Target, a thioredoxin-dependent peroxiredoxin: MNALETGCKAPDFTAETTQGTLSLSDLLASSKRGVIIYFYPKASTPGCTKQACDFRDSLASLTGSGYSVIGVSADSMAALERFTEKQSLTFPLASDPDHEILQAYGAWGEKKNYGRTYVGIIRSTVVVDPDGTVAMAQYNVKATGHVGRLRKTLGID

Starting nanobody: QVQLQESGGGLVQPGGSLRLSCAASGDLSGLFAMGWYRQSPGKQRELVATIFSSGVANHVYSVKGRFTISRENAKNAWYLQMNSLKPEDTGVYYCHANFRGVRESWGQGTQVTVSS

Predicted complex (target, then binder):
């Protein structure tokens, strides 16, 4: 079990993203209040599209409050680039095809679908403080309404 | 260091048109996305339209078919053509630039008022 707990040191990473190669350290250095890292199953699907568009629509407010946003999935860079352009996603999407970031953050694991068990991406959100500690970690989140609930939790609304 | 300057705002009657311009200066290395945001009275700043360095443009649903974002690379400028303006389009419009490495710049804003 590798779910993250509040107060632990967030795993570092470096990833290819739609905005170049980025590390957690880079994002933290440029974020006054921290980094919002969200994990989603698959680009260009209805739920993942809704969640990404909600982050996009809140992005000016989130960055104005001192947060950076990065999305993480196992999609190829080509798929993420198409998703970005089609949905006007102006925050980075990271490609984690080997599931290393997903596993380190507890966002990779057993799922159940109508009586069948399989391994996949658990929709999750982790917020990391500028000093690199986990401020919150939420697993098995619902895509609909997530950004609105996150904003309330972060004290933005 | 990047500076963005908006122009073209003003007062217009419903159904009218305005063209906003954004002139960019400074180091534009890594420019990834160019956009327009607006902030209506009592509301949060919201995305209106984006054009990527690839040339792909997108507009939010509420302005689709009425607004068109475009760019002029030779002048380091991008534009928002606003047609069929409605009172709900009233607000301060900001141009925005997003650079690889999660760096961004904002303009100072230009007021657009749609009123009869």
């Amino acid at each position: 079990m590798n779910a993250l707990e509040t107060g632990c040191k967030a795993p570092d990473f470096t990833a290819e993203t739609t905005q170049g190669t980025l590390s957690l350290s880079d994002l933290l250095a440029s974020s006054k209040r921290g980094v919002i890292i969200y994990f989603y199953p698959k680009a260009s699907t209805p739920g993942c599209t809704k969640q990404a568009c909600d982050f996009r629509d809140s992005l000016a407010s989130l960055t104005g409050s001192g947060y950076s946003v990065i999305g993480v999935s196992a999609d190829s860079m080509a798929a993420l680039e198409r998703f970005t352009e089609k949905q006007s996603l102006t925050f980075p999407l990271a490609s984690d095809p080997d599931h290393e970031i997903l596993q380190a953050y507890g966002a990779w694991g057993e799922k159940k679908n109508y009586g069948r068990t399989y391994v996949g991406i658990i929709r999750s959100t982790v917020v990391v403080d500028p000093d690199g500690t986990v401020a919150m970690a939420q697993y098995n989140v619902k895509a609909t309404g997530h950004v609105g609930r996150l904003r309330k939790t972060l004290g933005i609304d | 260091q990047v500076q963005l300057q908006e122009s073209g705002g003003g007062l217009v009657q419903p159904g009218g048109s305005l063209r906003l311009s954004c002139a960019a200066s400074g180091d534009l290395s890594g420019l990834f996305a160019m956009g327009w945001y607006r902030q209506s009275p009592g509301k949060q700043r919201e995305l209106v339209a984006t054009i990527f360095s690839s040339g792909v443009a997108n507009h939010v649903y509420s302005v689709k078919g009425r607004f068109t974002i475009s760019r002029e690379n030779a002048k380091n400028a991008w534009y928002l053509q606003m047609n069929s303006l409605k009172p709900e389009d009233t607000g301060v419009y900001y141009c925005h630039a997003n650079f690889r490495g999660v760096r961004e710049s904002w303009g100072q804003g230009t007021q657009v008022t749609v009123s009869s």

The site spanned the target's T18–G20 loop, nearby L22 and L27, a helical stretch from R56 to T63, and the helix end and loop from T84 to P92. The nanobody's CDR1 lay against target Q19 and T84, and CDR2 against T84, E85 and S88. CDR3 reached target Q19, L22, L27, T63, T90 and P92, while the framework rested on R56 and A60.

Numbering is sequential along each chain, with no antibody scheme applied. All structures and binding effects here were computed, and none was measured in a laboratory.

## Variant 1: F32K+N58I

F32K+N58I scored far below the starting design, with no reliable pose. Binder F32 in CDR1 had packed against target Q19 and T84, while N58 in CDR2 had hydrogen-bonded to target S88 and the E85 backbone. Lysine replaces a flat ring with a flexible, charged chain, and isoleucine has no polar group for those bonds, so either swap could have been responsible.

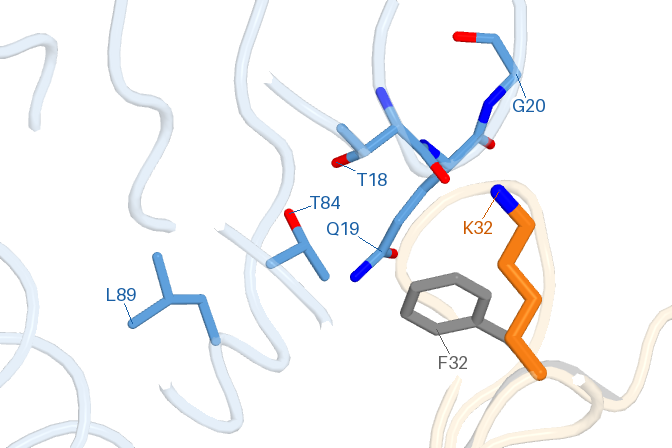
F32K near target Q19 and T84, laid onto the earlier pose, with the old side chain gray, the new one orange and target residues blue. Dashes in these pictures mark polar contacts in a single prediction; the text follows the consensus of the predictions, so the two can differ.

## Variant 2: F52S+N58V

With F52S+N58V, predicted affinity was far lower, and the complex could not be modelled with confidence. The ring of binder F52 in CDR2 had covered target T84, E85 and S88. Serine is too small to cover that surface, and valine cannot make the side-chain hydrogen bonds of N58.

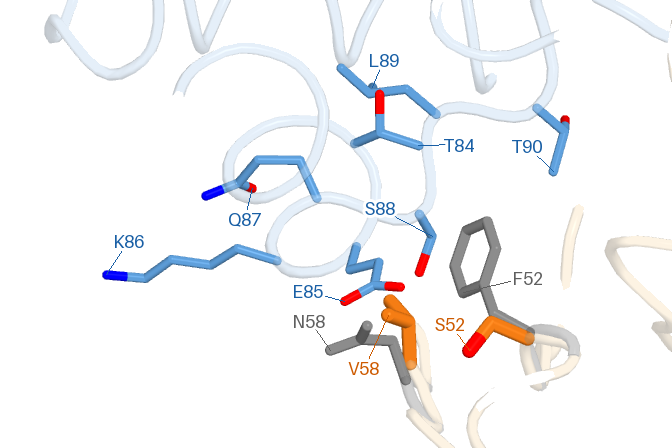
F52S+N58V near target T84, E85 and S88, laid onto the earlier pose.

## Variant 3: V56P+R100S

V56P+R100S was predicted to impair binding severely and gave no dependable pose. Binder V56 in CDR2 had rested on target E85, and R100 in CDR3 on target Q19. Proline may have distorted CDR2, while serine offers little surface to lay against Q19.

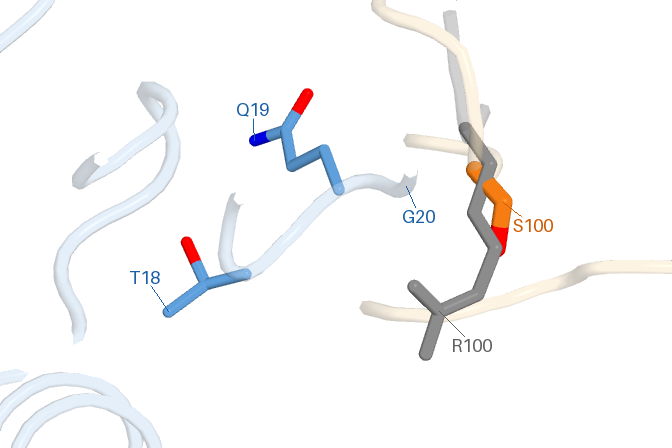
R100S near target T18, Q19 and G20.

## Variant 4: V56T+V102A

V56T+V102A left predicted affinity about unchanged. Binder T56, similar in shape to valine, still packed on target E85 and added a hydrogen bond to it. In CDR3, V102 had touched target L22, L27 and P92, whereas the smaller alanine reached only L22. A gain and a loss may have cancelled, or both swaps may have mattered little. The starting design remained the running best.

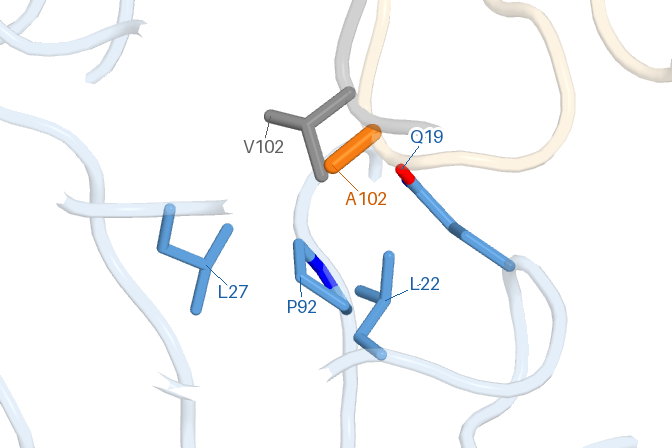
V102A near target L22, L27 and P92.

## Variant 5: F52S+N98L

Computed binding went down sharply with F52S+N98L, and no trustworthy pose emerged. Binder position 52 again lost the ring that had covered target T84, E85 and S88. Leucine at CDR3 position 98 could not reproduce the asparagine's hydrogen bond to the target T90 backbone. F52S had now fared badly with different partners, which cast suspicion on it without isolating it.

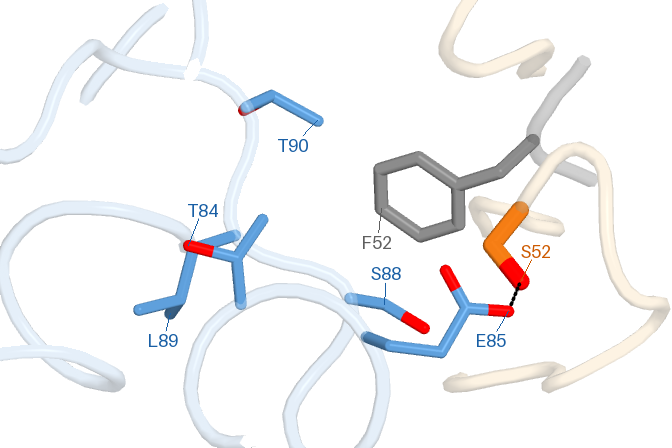
F52S near target T84, E85 and S88.

## Variant 6: T50I

T50I increased predicted affinity and became the running best. Binder T50 in CDR2 had only grazed target S88 and T90, while isoleucine packed against S88. The larger, nonpolar side chain probably filled a loose spot, and the gain came even though framework L47 lost contact with target R56.

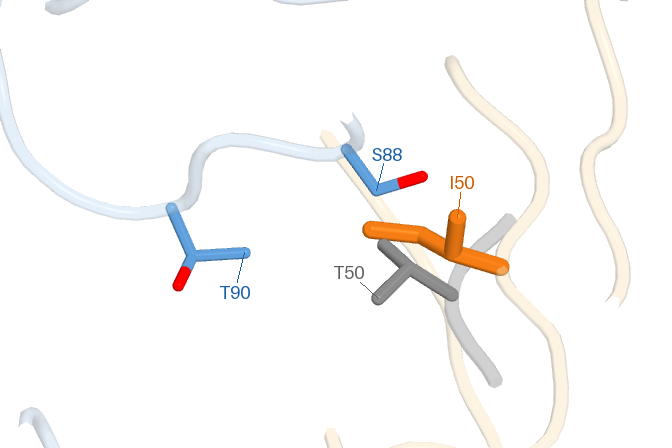
T50I near target S88 and T90.

## Variant 7: F32K+N58I

On the T50I background, F32K+N58I scored far below the running best and again lacked a reliable pose. Binder F32 had been packing on target Q19, and N58 still bonding to target S88 and the E85 backbone. The added packing at position 50 evidently could not make up for replacing them.

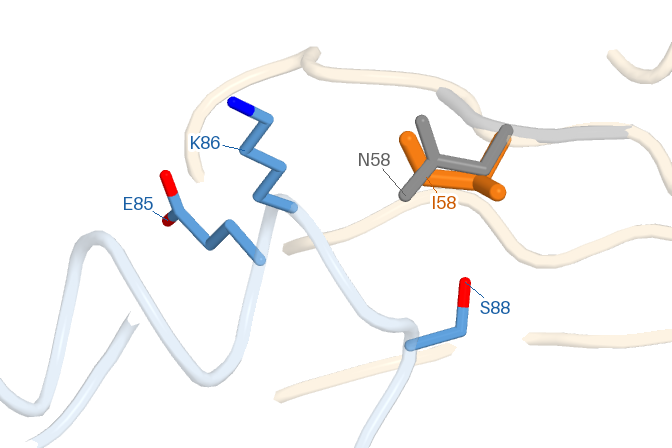
N58I near target E85, K86 and S88, laid onto the earlier pose.

## Variant 8: I50F+F52L

Predicted affinity decreased steeply with I50F+F52L, leaving the pose uncertain. Binder I50 had packed on target S88, and F52 on T84, E85 and S88. Both positions stayed hydrophobic, so shape was the likelier problem: phenylalanine may have crowded position 50, or leucine may have been a poor substitute for the flat ring at 52.

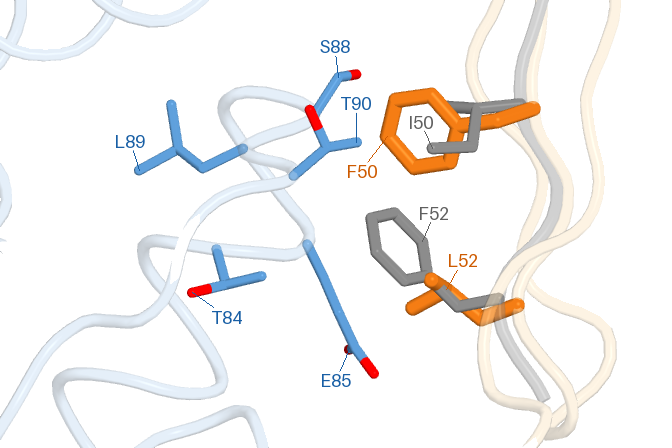
I50F+F52L near target T84, E85, S88 and T90, laid onto the earlier pose.

## Variant 9: V102I+E104L

V102I+E104L gave a far lower predicted affinity. In the running best, binder V102 touched target L22 and P92, whereas isoleucine touched L27 and P92. At CDR3 position 104, glutamate and leucine alike only brushed target T63. These modest contact changes did not explain so large a drop.

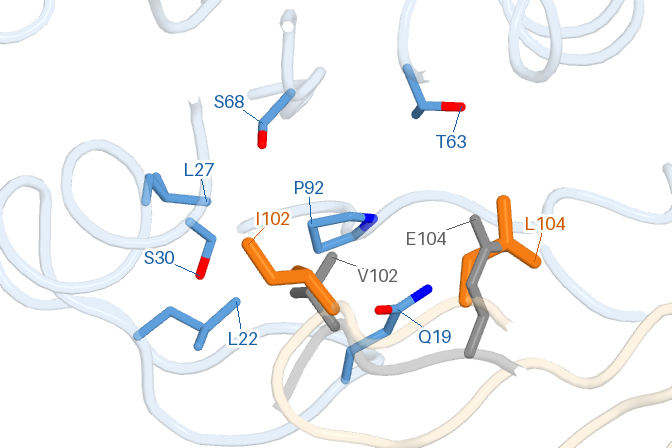
V102I+E104L near target L22, L27, T63 and P92.

## Variant 10: N98Q+E104F

N98Q+E104F was predicted to improve binding, and both swaps were carried forward. Binder N98 had bonded to the target T90 backbone. The longer glutamine instead hydrogen-bonded to target Q19 and packed against Q19 and T90. F104 settled on target T63, which glutamate had hardly reached, and binder V102 regained contact with target L27. The amide's extra reach and the ring's broad face could each have helped.

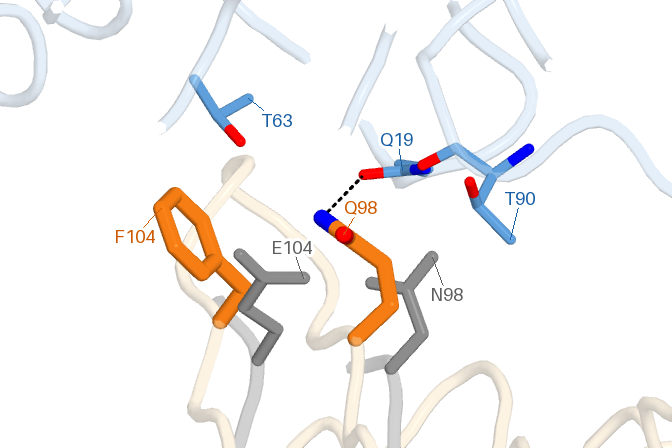
N98Q+E104F near target Q19, T63 and T90.

## Variant 11: N58R

Computed binding went down with N58R. The binder's arginine kept a hydrogen bond to the target E85 backbone but lost the one asparagine had made to S88. This lone swap suggested that the short amide suited the spacing of those partners better than a long, charged side chain.

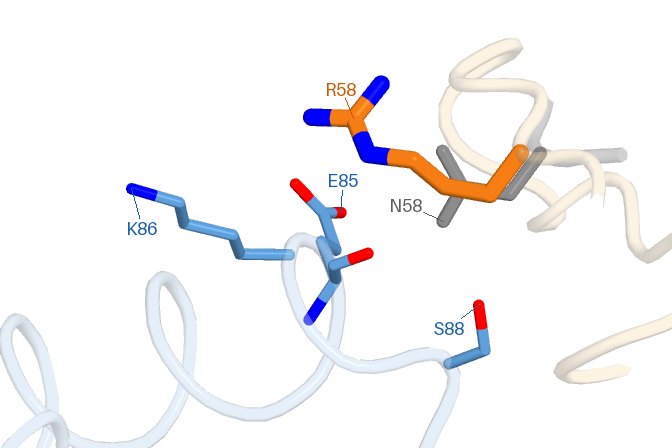
N58R near target E85, K86 and S88.

## Variant 12: A33D+S54G

A33D+S54G scored far below the running best and could not be placed confidently on the target. Binder A33 in CDR1 had sat just within reach of target T90, and S54 in CDR2 had hydrogen-bonded to target E85. Aspartate may have put a charge in cramped surroundings, while glycine removed the hydroxyl and may have loosened the loop.

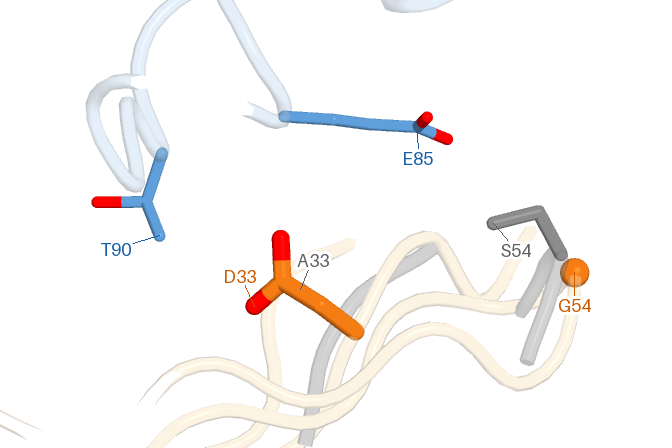
A33D+S54G near target E85 and T90, laid onto the earlier pose.

## Variant 13: G101I+F104P

For G101I+F104P, predicted affinity was far lower and no convincing pose was found. Binder G101 in CDR3 had made a backbone-to-backbone hydrogen bond with target Q19, and F104 had packed on target T63. Both new residues restrict the backbone and may have reshaped CDR3, and proline also removed the ring.

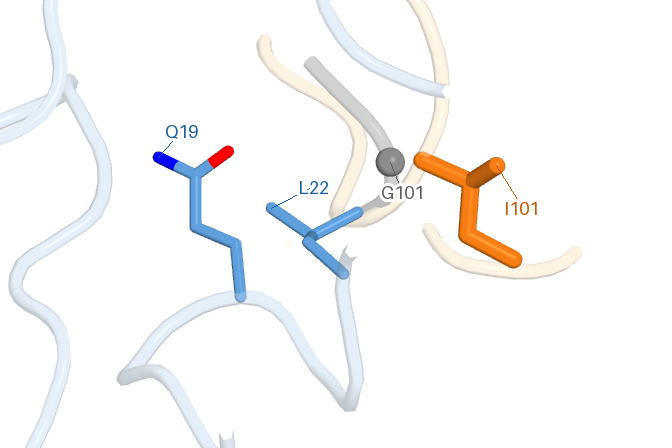
G101I near target Q19 and L22, laid onto the earlier pose.

## Variant 14: R100N+G101L

R100N+G101L was predicted to impair binding greatly. Binder R100 had packed on target Q19 and bonded to the T18 backbone, but asparagine made only glancing contact with Q19. L101 kept a backbone hydrogen bond to Q19 and packed on target L27 and P92. Elsewhere, binder R45, Q98 and V102 lost their packing on target A60, Q19 and L27, respectively. The leucine may have made room for itself by shifting the binder.

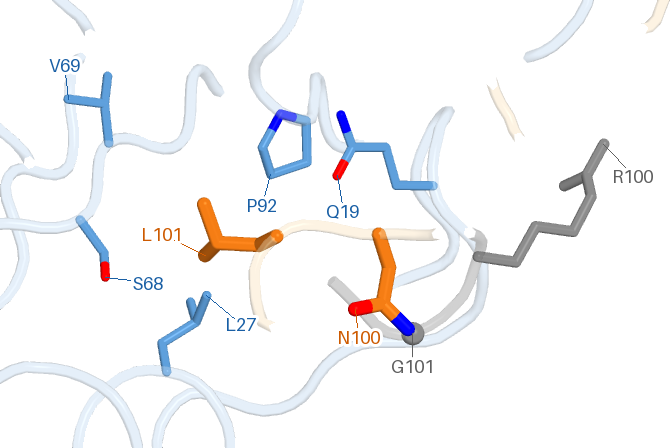
R100N+G101L near target Q19, L27 and P92, with the old binder laid onto the new pose.

## Variant 15: R100L+V102A

Predicted affinity increased with R100L+V102A, making it the running best. Binder L100 kept the packing on target Q19 but gave up arginine's bond to the T18 backbone. A102 touched target L22, where valine had touched L27 and P92. Leucine may cover Q19 with less flexibility and less cost in shedding water, and alanine may let the loop settle. Neither swap was tested alone.

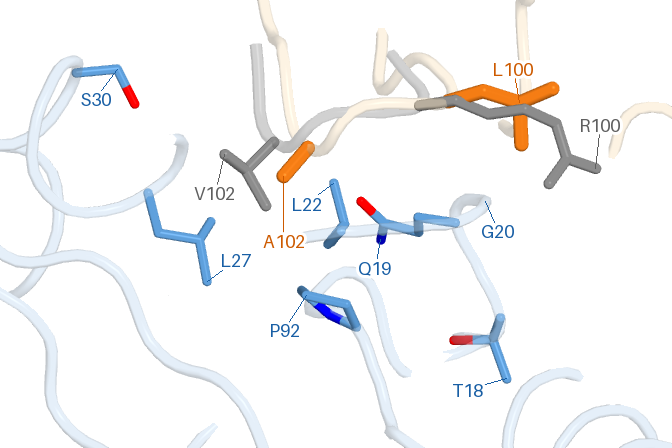
R100L+V102A near target T18, Q19, L22, L27 and P92.

## The best design

The best design overall carried T50I+N98Q+R100L+V102A+E104F. Its predicted affinity was far higher than that of the start, and its interface was modelled with confidence.

Final nanobody: QVQLQESGGGLVQPGGSLRLSCAASGDLSGLFAMGWYRQSPGKQRELVAIIFSSGVANHVYSVKGRFTISRENAKNAWYLQMNSLKPEDTGVYYCHAQFLGARFSWGQGTQVTVSS

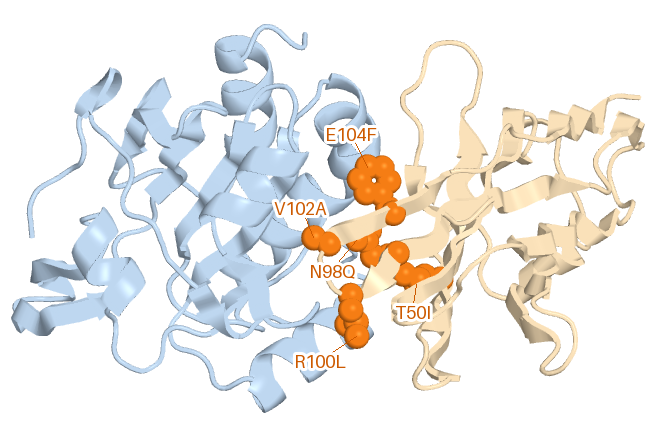
The final complex, with the target pale blue, the binder pale orange and the side chains that differ from the start as orange spheres.

## What this target wants

At target T84, E85 and S88, the predictions favored close packing flanked by short polar side chains. The binder supplied these through I50, the F52 ring, the S54 hydroxyl and the N58 amide, with valine or apparently threonine at 56. The evidence was firmest for I50 and N58, where swaps were tested alone.

Around target Q19, they favored binder F32 and L100 for packing, Q98 for a hydrogen bond, and G101 for a close backbone approach. A small A102 sufficed against target L22, and aromatic F104 suited T63. In the final model, framework R45 and W106 rested on target A60, and Q44 bonded to the D57 backbone.

The predictions argued against arginine at binder position 58. From paired swaps, and so less certainly, they also disfavored hydrophobic residues at 58, losing the rings at 32 or 52, and added bulk at 101. The same held for short polar residues at 100, proline at 56 or 104, and the pairs A33D+S54G and V102I+E104L.